# Reading a Charged, Loop-Edged Site on Aminopeptidase N

The target was aminopeptidase N from Alphaproteobacteria, or possibly one domain of it. The site joins helical residues to a short loop, Ala70 to Ser73. Acidic side chains (Asp26, Asp32, Glu71, Glu78) sit among basic ones (Arg30, Lys33), with small or greasy neighbors such as Leu29 and Ala70 between them. A binder therefore has to match charges, satisfy the polar loop backbone and still fit closely.

The binder was an antibody Fv with a heavy chain (HC) and a light chain (LC), each numbered sequentially from its first residue. Every structure and every binding change described here was computed by a structure prediction model; nothing was tested in the lab.

Target sequence: MIGSFANGNPTGFNRKDGAGYELLADCALRIDKFNPNMAARLLGAFESWRILEPGRQARAKASLEGLANAELSNDSYEIVSKTLGDE

Starting binder: VH: EVKLVESGGDLVKPGGSLKLSCAASGFSISSYAMSWVRQTPDKRLEWVATINIFDGDTYYPDSVKGRFTISRDNAKNTLYLQIDSLKSEDTAIYFCARKKGNAGFEYWGQGTSVTVSS VL: DIVMTQSPATLSVTPGDRVSLSCRASQTIKNRLHWYQQKSHESPRLLIKFVSKLESGIPSRFSGSGSGSDFTLSINSVEPEDVGVYYCQNTYNRSTTFGGGTKLEIK

Each variant was compared with the baseline, the best design up to that point.

## HC N52I/LC Y92I

In the starting baseline, HC Asn52, in CDR-H2, rested against target Ala70 and Glu71, and its side chain hydrogen-bonded to the backbone of Glu71. LC Tyr92, in CDR-L3, lay against Asn74 and hydrogen-bonded to it through its own backbone. Both became isoleucine. N52I/Y92I was predicted to yield a binder that grips the target much less firmly than the baseline, which was kept. The variant had no reliable modelled placement, so its contacts can't be read. One likely factor is that isoleucine's hydrocarbon side chain cannot replace asparagine's hydrogen bond.

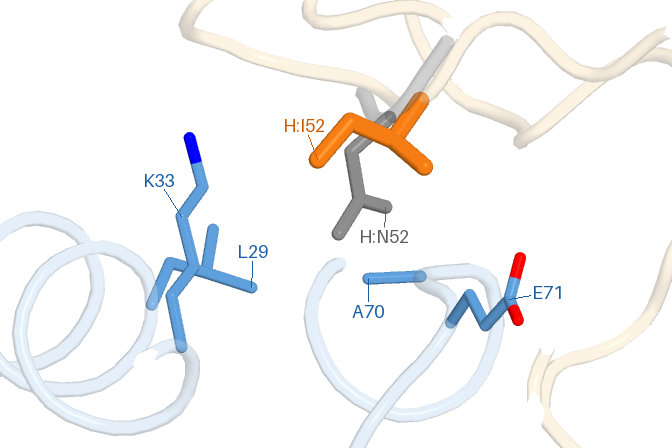
Close-up of HC N52I near target Leu29, Lys33, Ala70 and Glu71, with the old side chain gray, the new one orange and the target's residues blue. Dashes in these pictures mark polar contacts in a single prediction; the description keeps to bonds found in a majority of the models.

## HC N52H/HC I53V

This variant put histidine at HC 52, in place of the asparagine bonded to Glu71's backbone. It also trimmed its neighbor HC Ile53, which sat against target Leu29 and Ala70, to valine. N52H/I53V vs. the baseline, predicted binding: a large advantage to the baseline, which stayed in place. Again the pose was too uncertain to interpret. Histidine can form hydrogen bonds, so lost polarity is not an obvious explanation; its bulkier ring may have fitted poorly.

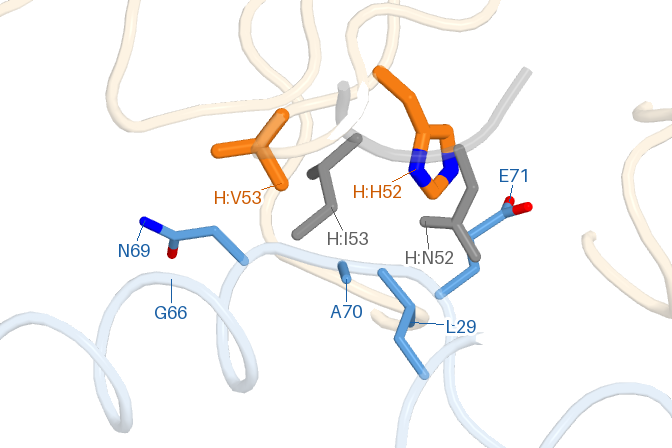
Close-up of HC N52H and I53V near target Leu29, Gly66, Asn69, Ala70 and Glu71.

## HC Y32I/HC N52L

HC Tyr32, in CDR-H1, lay against target Asn69 and was changed to isoleucine, while HC Asn52 became leucine. Versus the baseline, Y32I/N52L was predicted to bind far worse, and the design did not change. No dependable contacts were available for either new residue. Leucine, like isoleucine, cannot make the hydrogen bond that Asn52 made, which may have contributed, though the pair doesn't show how much each swap cost.

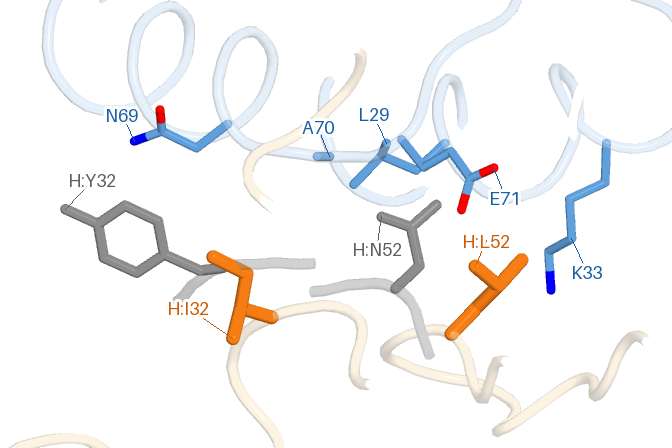
Close-up of HC Y32I and N52L near target Leu29, Lys33, Asn69, Ala70 and Glu71.

## HC Y32F/HC N52Y

Here HC Tyr32 lost only its hydroxyl group, becoming phenylalanine, and HC Asn52 became the much larger tyrosine. Relative to the baseline, Y32F/N52Y was predicted to make the binder a far poorer binder of the target, so the baseline held. The model did not settle on a trustworthy pose. Tyrosine is polar enough to hydrogen-bond, so its size at position 52 is the likelier problem, but this remains an inference.

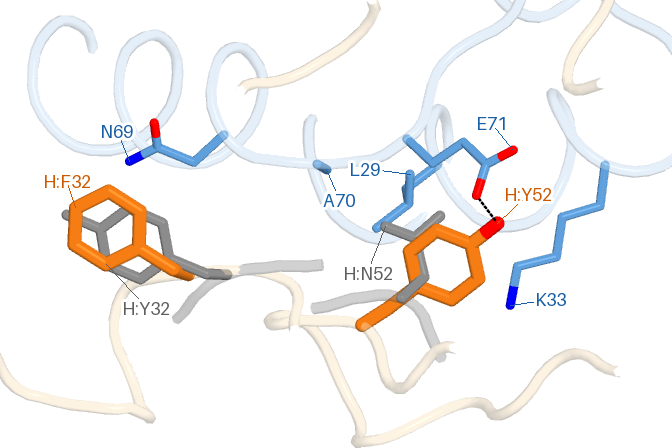
Close-up of HC Y32F and N52Y near target Leu29, Lys33, Asn69, Ala70 and Glu71.

## HC N102M/LC Y92T

HC Asn102, in CDR-H3, hydrogen-bonded through its side chain to the backbone of target Leu72 and lay against Tyr77. It became methionine, and LC Tyr92, beside Asn74, became threonine. N102M/Y92T was predicted to leave affinity about where it was, and the baseline was retained. Met102 gave up the hydrogen bond but rested against Asn74 and Tyr77; Thr92 made only slight contact with Asn74. Methionine's greasy contact with Tyr77 may have offset the lost polar one.

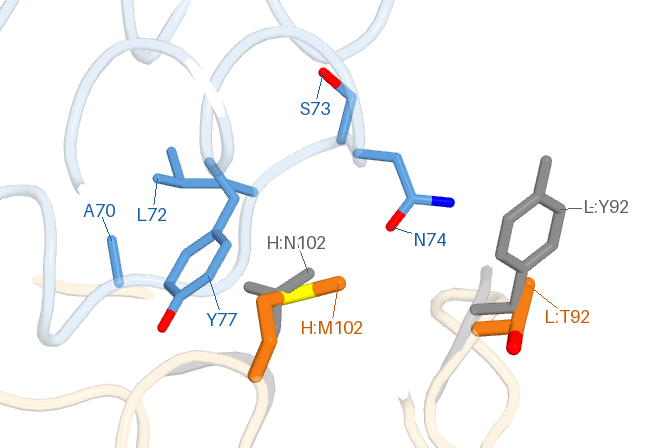
Close-up of HC N102M and LC Y92T near target Ala70, Leu72, Ser73, Asn74 and Tyr77.

## HC Y32L/HC I53M

HC Tyr32, against Asn69, became leucine, and HC Ile53, against Leu29 and Ala70, became methionine. Y32L/I53M was predicted to yield a binder that grips the target far less firmly than the baseline, which went forward unchanged. The new contacts could not be modelled with confidence. Both replacements are hydrophobic, and nothing in the contacts explains so large a drop.

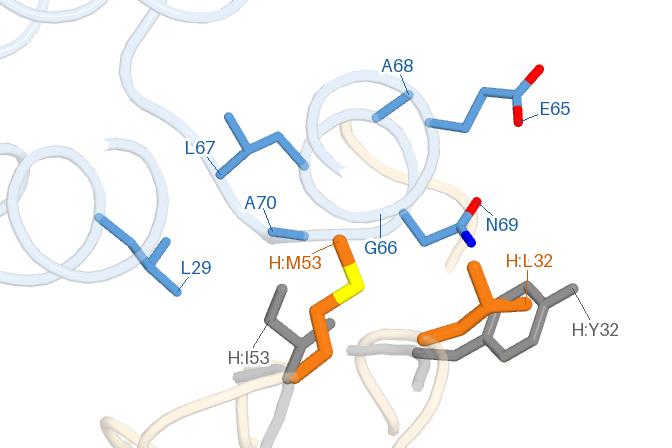
HC Y32L and I53M, with the variant laid onto the earlier design's pose, near target Leu29, Glu65, Gly66, Leu67, Ala68, Asn69 and Ala70.

## HC N102K/HC E106Q

HC Asn102, bonded to Leu72's backbone and resting on Tyr77, became lysine. HC Glu106, also in CDR-H3 but without steady target contact, became glutamine. N102K/E106Q vs. the baseline, predicted binding: a clear advantage to the variant, which became the new baseline. Lys102 kept the hydrogen bond to Leu72's backbone, added a salt bridge to Glu71 and touched Ser73, Asn74 and Tyr77. HC Lys100 also came to rest on Ala68. A positive charge facing Glu71 is the probable benefit, though the role of E106Q was not isolated.

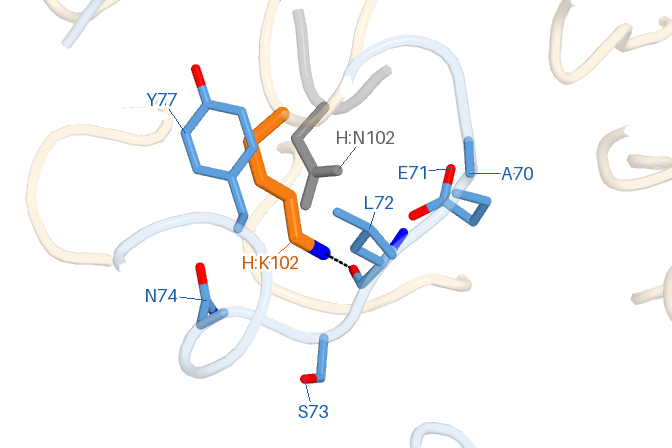
Close-up of HC N102K near target Ala70, Glu71, Leu72, Ser73, Asn74 and Tyr77.

## HC N52G/HC Y59L

HC Asn52, still bonded to Glu71's backbone, became glycine. HC Tyr59, also in CDR-H2 and by now only lightly touching Lys33 and Glu71, became leucine. Versus the new baseline, N52G/Y59L was predicted to bind far worse, and it was not carried forward. Neither new residue held steady contact. HC Phe54 moved against Leu29 and Arg30, and the backbone of HC Gly56 hydrogen-bonded to Lys33, but the salt bridge from Lys102 to Glu71 was lost, as was Lys100's contact with Ala68. Glycine has no side chain with which to replace asparagine's hydrogen bond, a likely part of the loss.

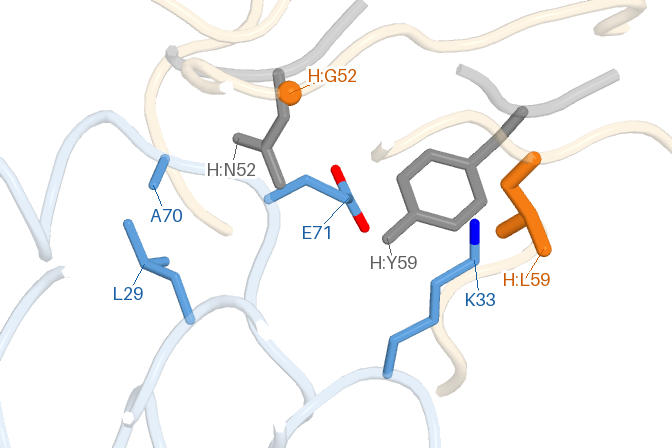
Close-up of HC N52G and Y59L near target Leu29, Lys33, Ala70 and Glu71.

## HC F54G/HC Y59P

Two CDR-H2 residues changed: HC Phe54, with no steady target contact, became glycine, and HC Tyr59, with only light contact to Lys33 and Glu71, became proline. Relative to the baseline, F54G/Y59P was predicted to make the binder a better binder of the target, and it became the baseline. Neither new residue touched the target steadily. Instead, HC Asp55 formed a salt bridge with Arg30, while HC Thr50 lost contact with Glu71. The paired opposite charges plausibly helped, but which swap allowed them is unresolved.

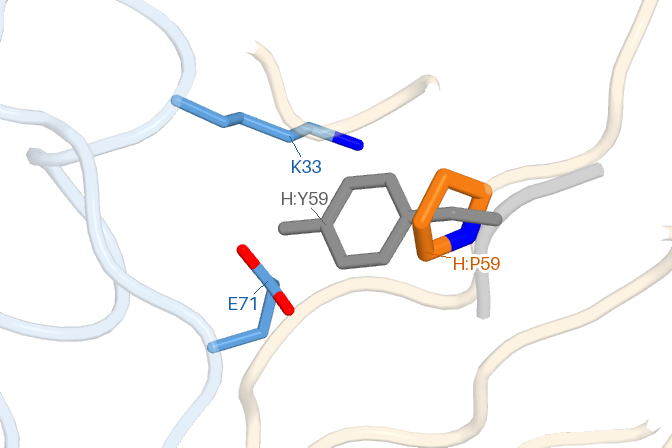
Close-up of HC Y59P near target Lys33 and Glu71.

## HC A33T/HC K102Q

HC Ala33, in CDR-H1, shared a backbone-to-backbone hydrogen bond with Asn69 and sat against Ala70 and Glu71; it became threonine. HC Lys102, with its salt bridge to Glu71, became glutamine. A33T/K102Q was predicted to diminish affinity greatly, so the baseline survived. Thr33 bonded to Glu71's backbone instead of pairing with Asn69. Gln102 kept Leu72's backbone and Tyr77 but lost the salt bridge, as expected of a neutral side chain. Asp55's salt bridge to Arg30 and LC Tyr92's hydrogen bond to Asn74 also disappeared, while HC Asp57 gained a salt bridge to Lys33.

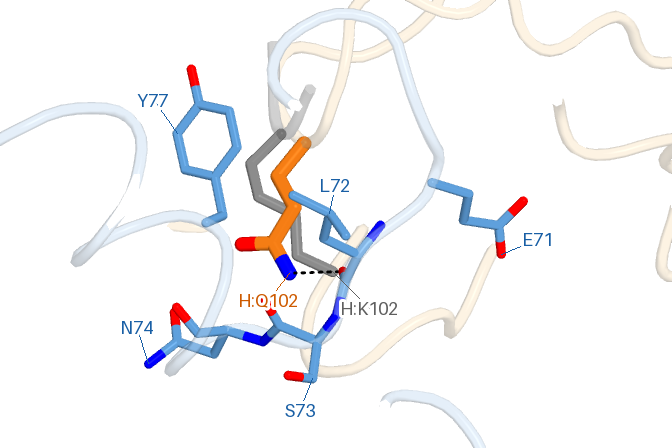
Close-up of HC K102Q near target Glu71, Leu72, Ser73, Asn74 and Tyr77.

## HC P59Y/HC K102R

This variant restored tyrosine at HC 59, where proline had no steady contact, and replaced HC Lys102 with arginine, which carries the same charge. P59Y/K102R was predicted to yield a binder that grips the target less firmly than the baseline, which was kept. Arg102 preserved the salt bridge to Glu71 and the bond to Leu72's backbone but lost Asn74. Tyr59 touched Glu71, and Asp57 gained a salt bridge to Lys33, yet HC Ser31's backbone hydrogen bond to Asn69 vanished. Charge alone evidently doesn't account for the result; arginine's bulk may suit the spot less well.

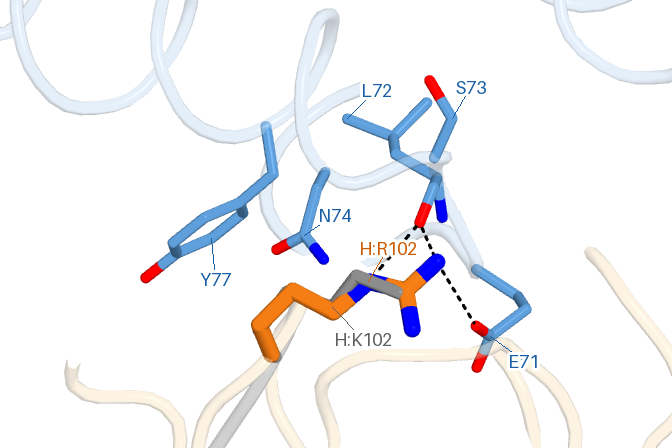
Close-up of HC K102R near target Glu71, Leu72, Ser73, Asn74 and Tyr77.

## HC N52S/HC D55T

HC Asn52, bonded to Glu71's backbone, became serine. HC Asp55, paired with Arg30 though near the like-charged Asp26, became threonine. N52S/D55T vs. the baseline, predicted binding: a large advantage to the baseline, which remained. Ser52 kept the hydrogen bond and its contact with Glu71. Thr55 touched Leu29 and Arg30 but, being neutral, could not form the salt bridge, a plausible cost. The salt bridge from Lys102 to Glu71 was lost too.

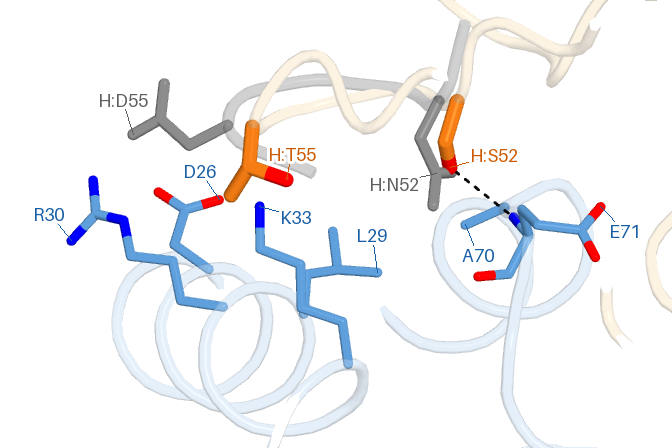
Close-up of HC N52S and D55T near target Asp26, Leu29, Arg30, Lys33, Ala70 and Glu71.

## HC D55E/HC K102N

HC Asp55, paired with Arg30, was lengthened to glutamate, and HC Lys102, paired with Glu71, reverted to the starting asparagine. Versus the baseline, D55E/K102N was predicted to bind far worse, and the baseline stood. Glu55 still touched Arg30, but without the salt bridge. Asn102 held Leu72's backbone and Tyr77 but, lacking a charge, could not pair with Glu71, which probably hurt. LC Tyr92's hydrogen bond to Asn74 was also lost.

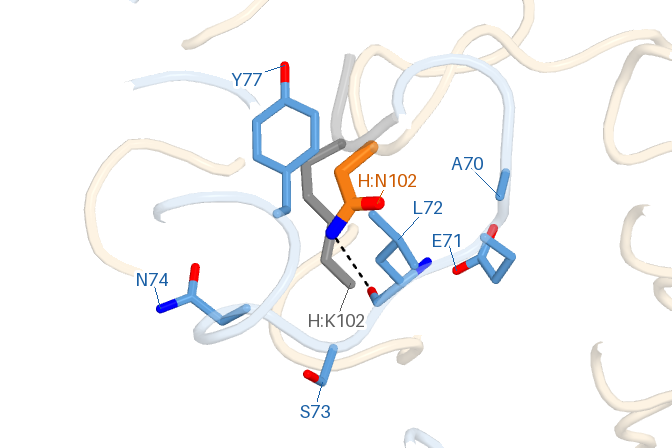
Close-up of HC K102N near target Ala70, Glu71, Leu72, Ser73, Asn74 and Tyr77.

## HC G56D/HC K102A

HC Gly56, in CDR-H2 and only grazing Leu29, became aspartate, and HC Lys102 became alanine. Relative to the baseline, G56D/K102A was predicted to make the binder a far poorer binder of the target, and it was set aside. Asp56 made only slight contact with Lys33. Ala102 reached Tyr77 alone, since its short, uncharged side chain cannot replace lysine's polar contacts. Asp55 also lost Arg30, and Ser31 lost its hydrogen bond to Asn69.

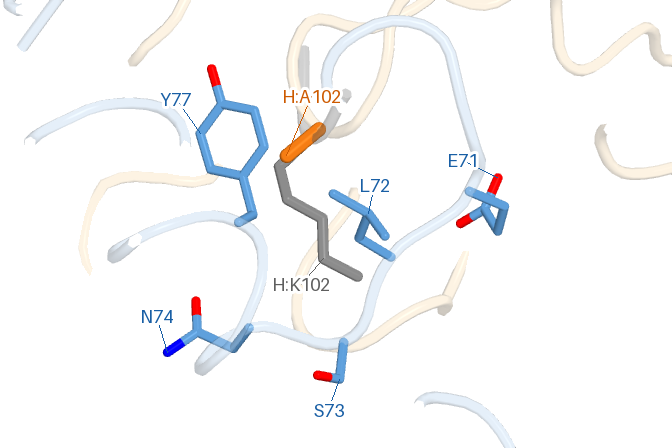
Close-up of HC K102A near target Glu71, Leu72, Ser73, Asn74 and Tyr77.

## HC Y32H/HC K99V

HC Tyr32, against Asn69, became histidine, and HC Lys99, a CDR-H3 residue in a salt bridge with Glu71, became valine. Y32H/K99V was predicted to diminish affinity greatly, leaving the baseline as it was. His32 stayed against Asn69 and gained a side-chain hydrogen bond to it, but Ser31's backbone bond there was lost. Val99 made only marginal contact with Asn69 and Glu71. Losing the positive charge opposite Glu71 is a reasonable suspect.

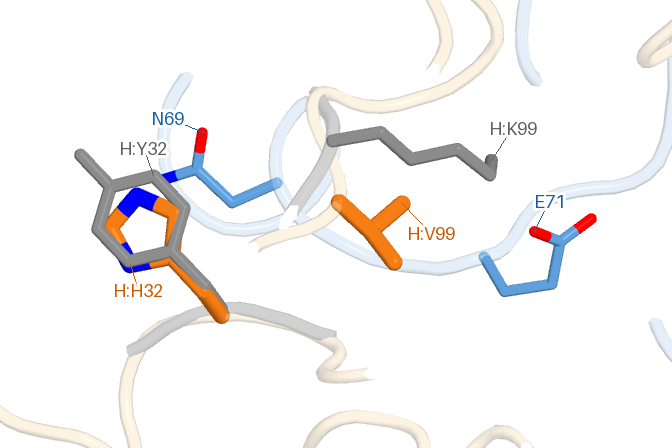
Close-up of HC Y32H and K99V near target Asn69 and Glu71.

## HC I29V/HC P59Y

HC Ile29, in CDR-H1, and HC Pro59 both lacked steady target contact; they became valine and tyrosine. I29V/P59Y was predicted to yield a binder that grips the target about as firmly as the baseline, which was retained. Val29 still made no steady contact. Tyr59 rested against Lys33 and Glu71, while Asp55 no longer lay against Arg30. These changes may simply have balanced out.

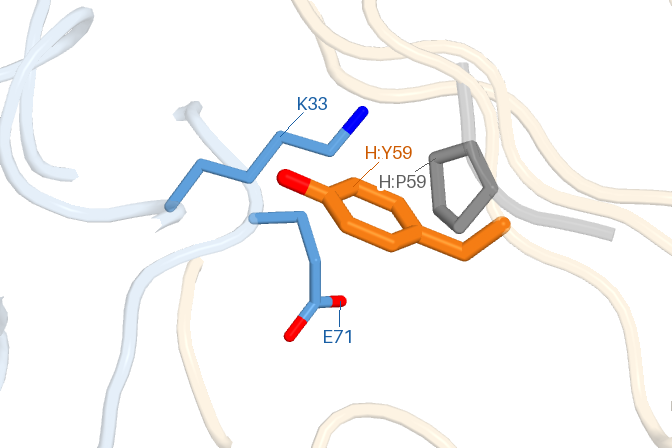
Close-up of HC P59Y near target Lys33 and Glu71.

## HC Y32Q/HC G56A

HC Tyr32, against Asn69, became glutamine, and HC Gly56, just brushing Leu29, became alanine. Y32Q/G56A vs. the baseline, predicted binding: roughly a tie, so the baseline stayed. Gln32 still rested against Asn69, and Ala56 settled against Leu29. Ser31's hydrogen bond to Asn69 was lost, as were Ala33's contact with Glu71 and Asp55's with Arg30. The new contact at Leu29 may have compensated.

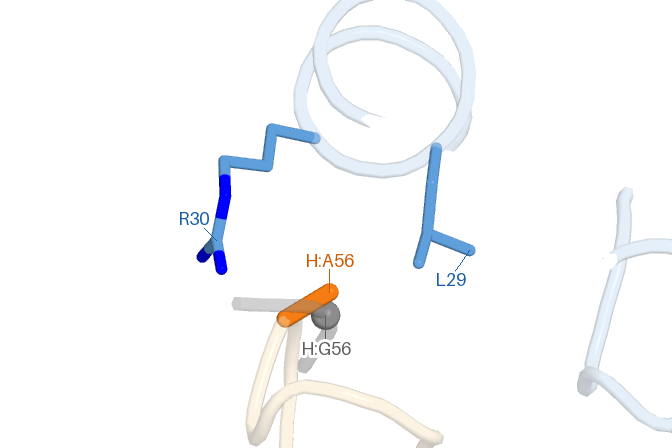
Close-up of HC G56A near target Leu29 and Arg30.

## The final design

The best design was the F54G/Y59P variant, which also carried N102K/E106Q. It was predicted to bind far better than the starting binder, though its modelled interface is only moderately confident.

Final binder: VH: EVKLVESGGDLVKPGGSLKLSCAASGFSISSYAMSWVRQTPDKRLEWVATINIGDGDTPYPDSVKGRFTISRDNAKNTLYLQIDSLKSEDTAIYFCARKKGKAGFQYWGQGTSVTVSS VL: DIVMTQSPATLSVTPGDRVSLSCRASQTIKNRLHWYQQKSHESPRLLIKFVSKLESGIPSRFSGSGSGSDFTLSINSVEPEDVGVYYCQNTYNRSTTFGGGTKLEIK

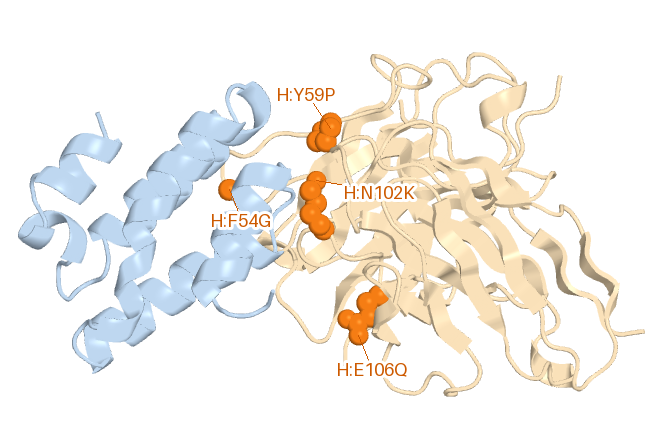
The whole final complex, with the target pale blue, the binder pale orange and the side chains that differ from the start shown as orange spheres.

## What this target wants from a binder

The predictions favor positive charge around Glu71. HC position 102 suits lysine, which also reaches Leu72's backbone; once it was in place, glutamine, asparagine, alanine and, less severely, arginine all appeared in weaker pairs. Lysine at HC 99 seems worth keeping, though valine was tried there only alongside Y32H.

HC 52 favors asparagine, a compact side chain that bonds to Glu71's backbone. All six replacements fell in much weaker pairs, including serine, which kept that bond, so the bond alone is not a sufficient explanation. HC 55 favors aspartate opposite Arg30; threonine and even glutamate coincided with large losses, each beside another swap.

HC 53 is best left as isoleucine and HC 33 as alanine, on thinner evidence. HC 32 is less clear: glutamine was tolerated, while other replacements appeared only in losing pairs. HC 59 accepted either proline or tyrosine in one near-tie, and glycine at HC 54 belonged to a winning pair. On the light chain, Lys30 and Arg32 meet Glu78, and Arg94 meets Asp32; these basic residues match their acidic partners but were never varied.

The things to avoid, then, are neutral side chains where lysine faces Glu71, bulky or purely greasy ones at HC 52, and the loss of aspartate opposite Arg30. Because every variant changed two residues, these lessons are best held as predictions about positions, not as measured effects of single swaps.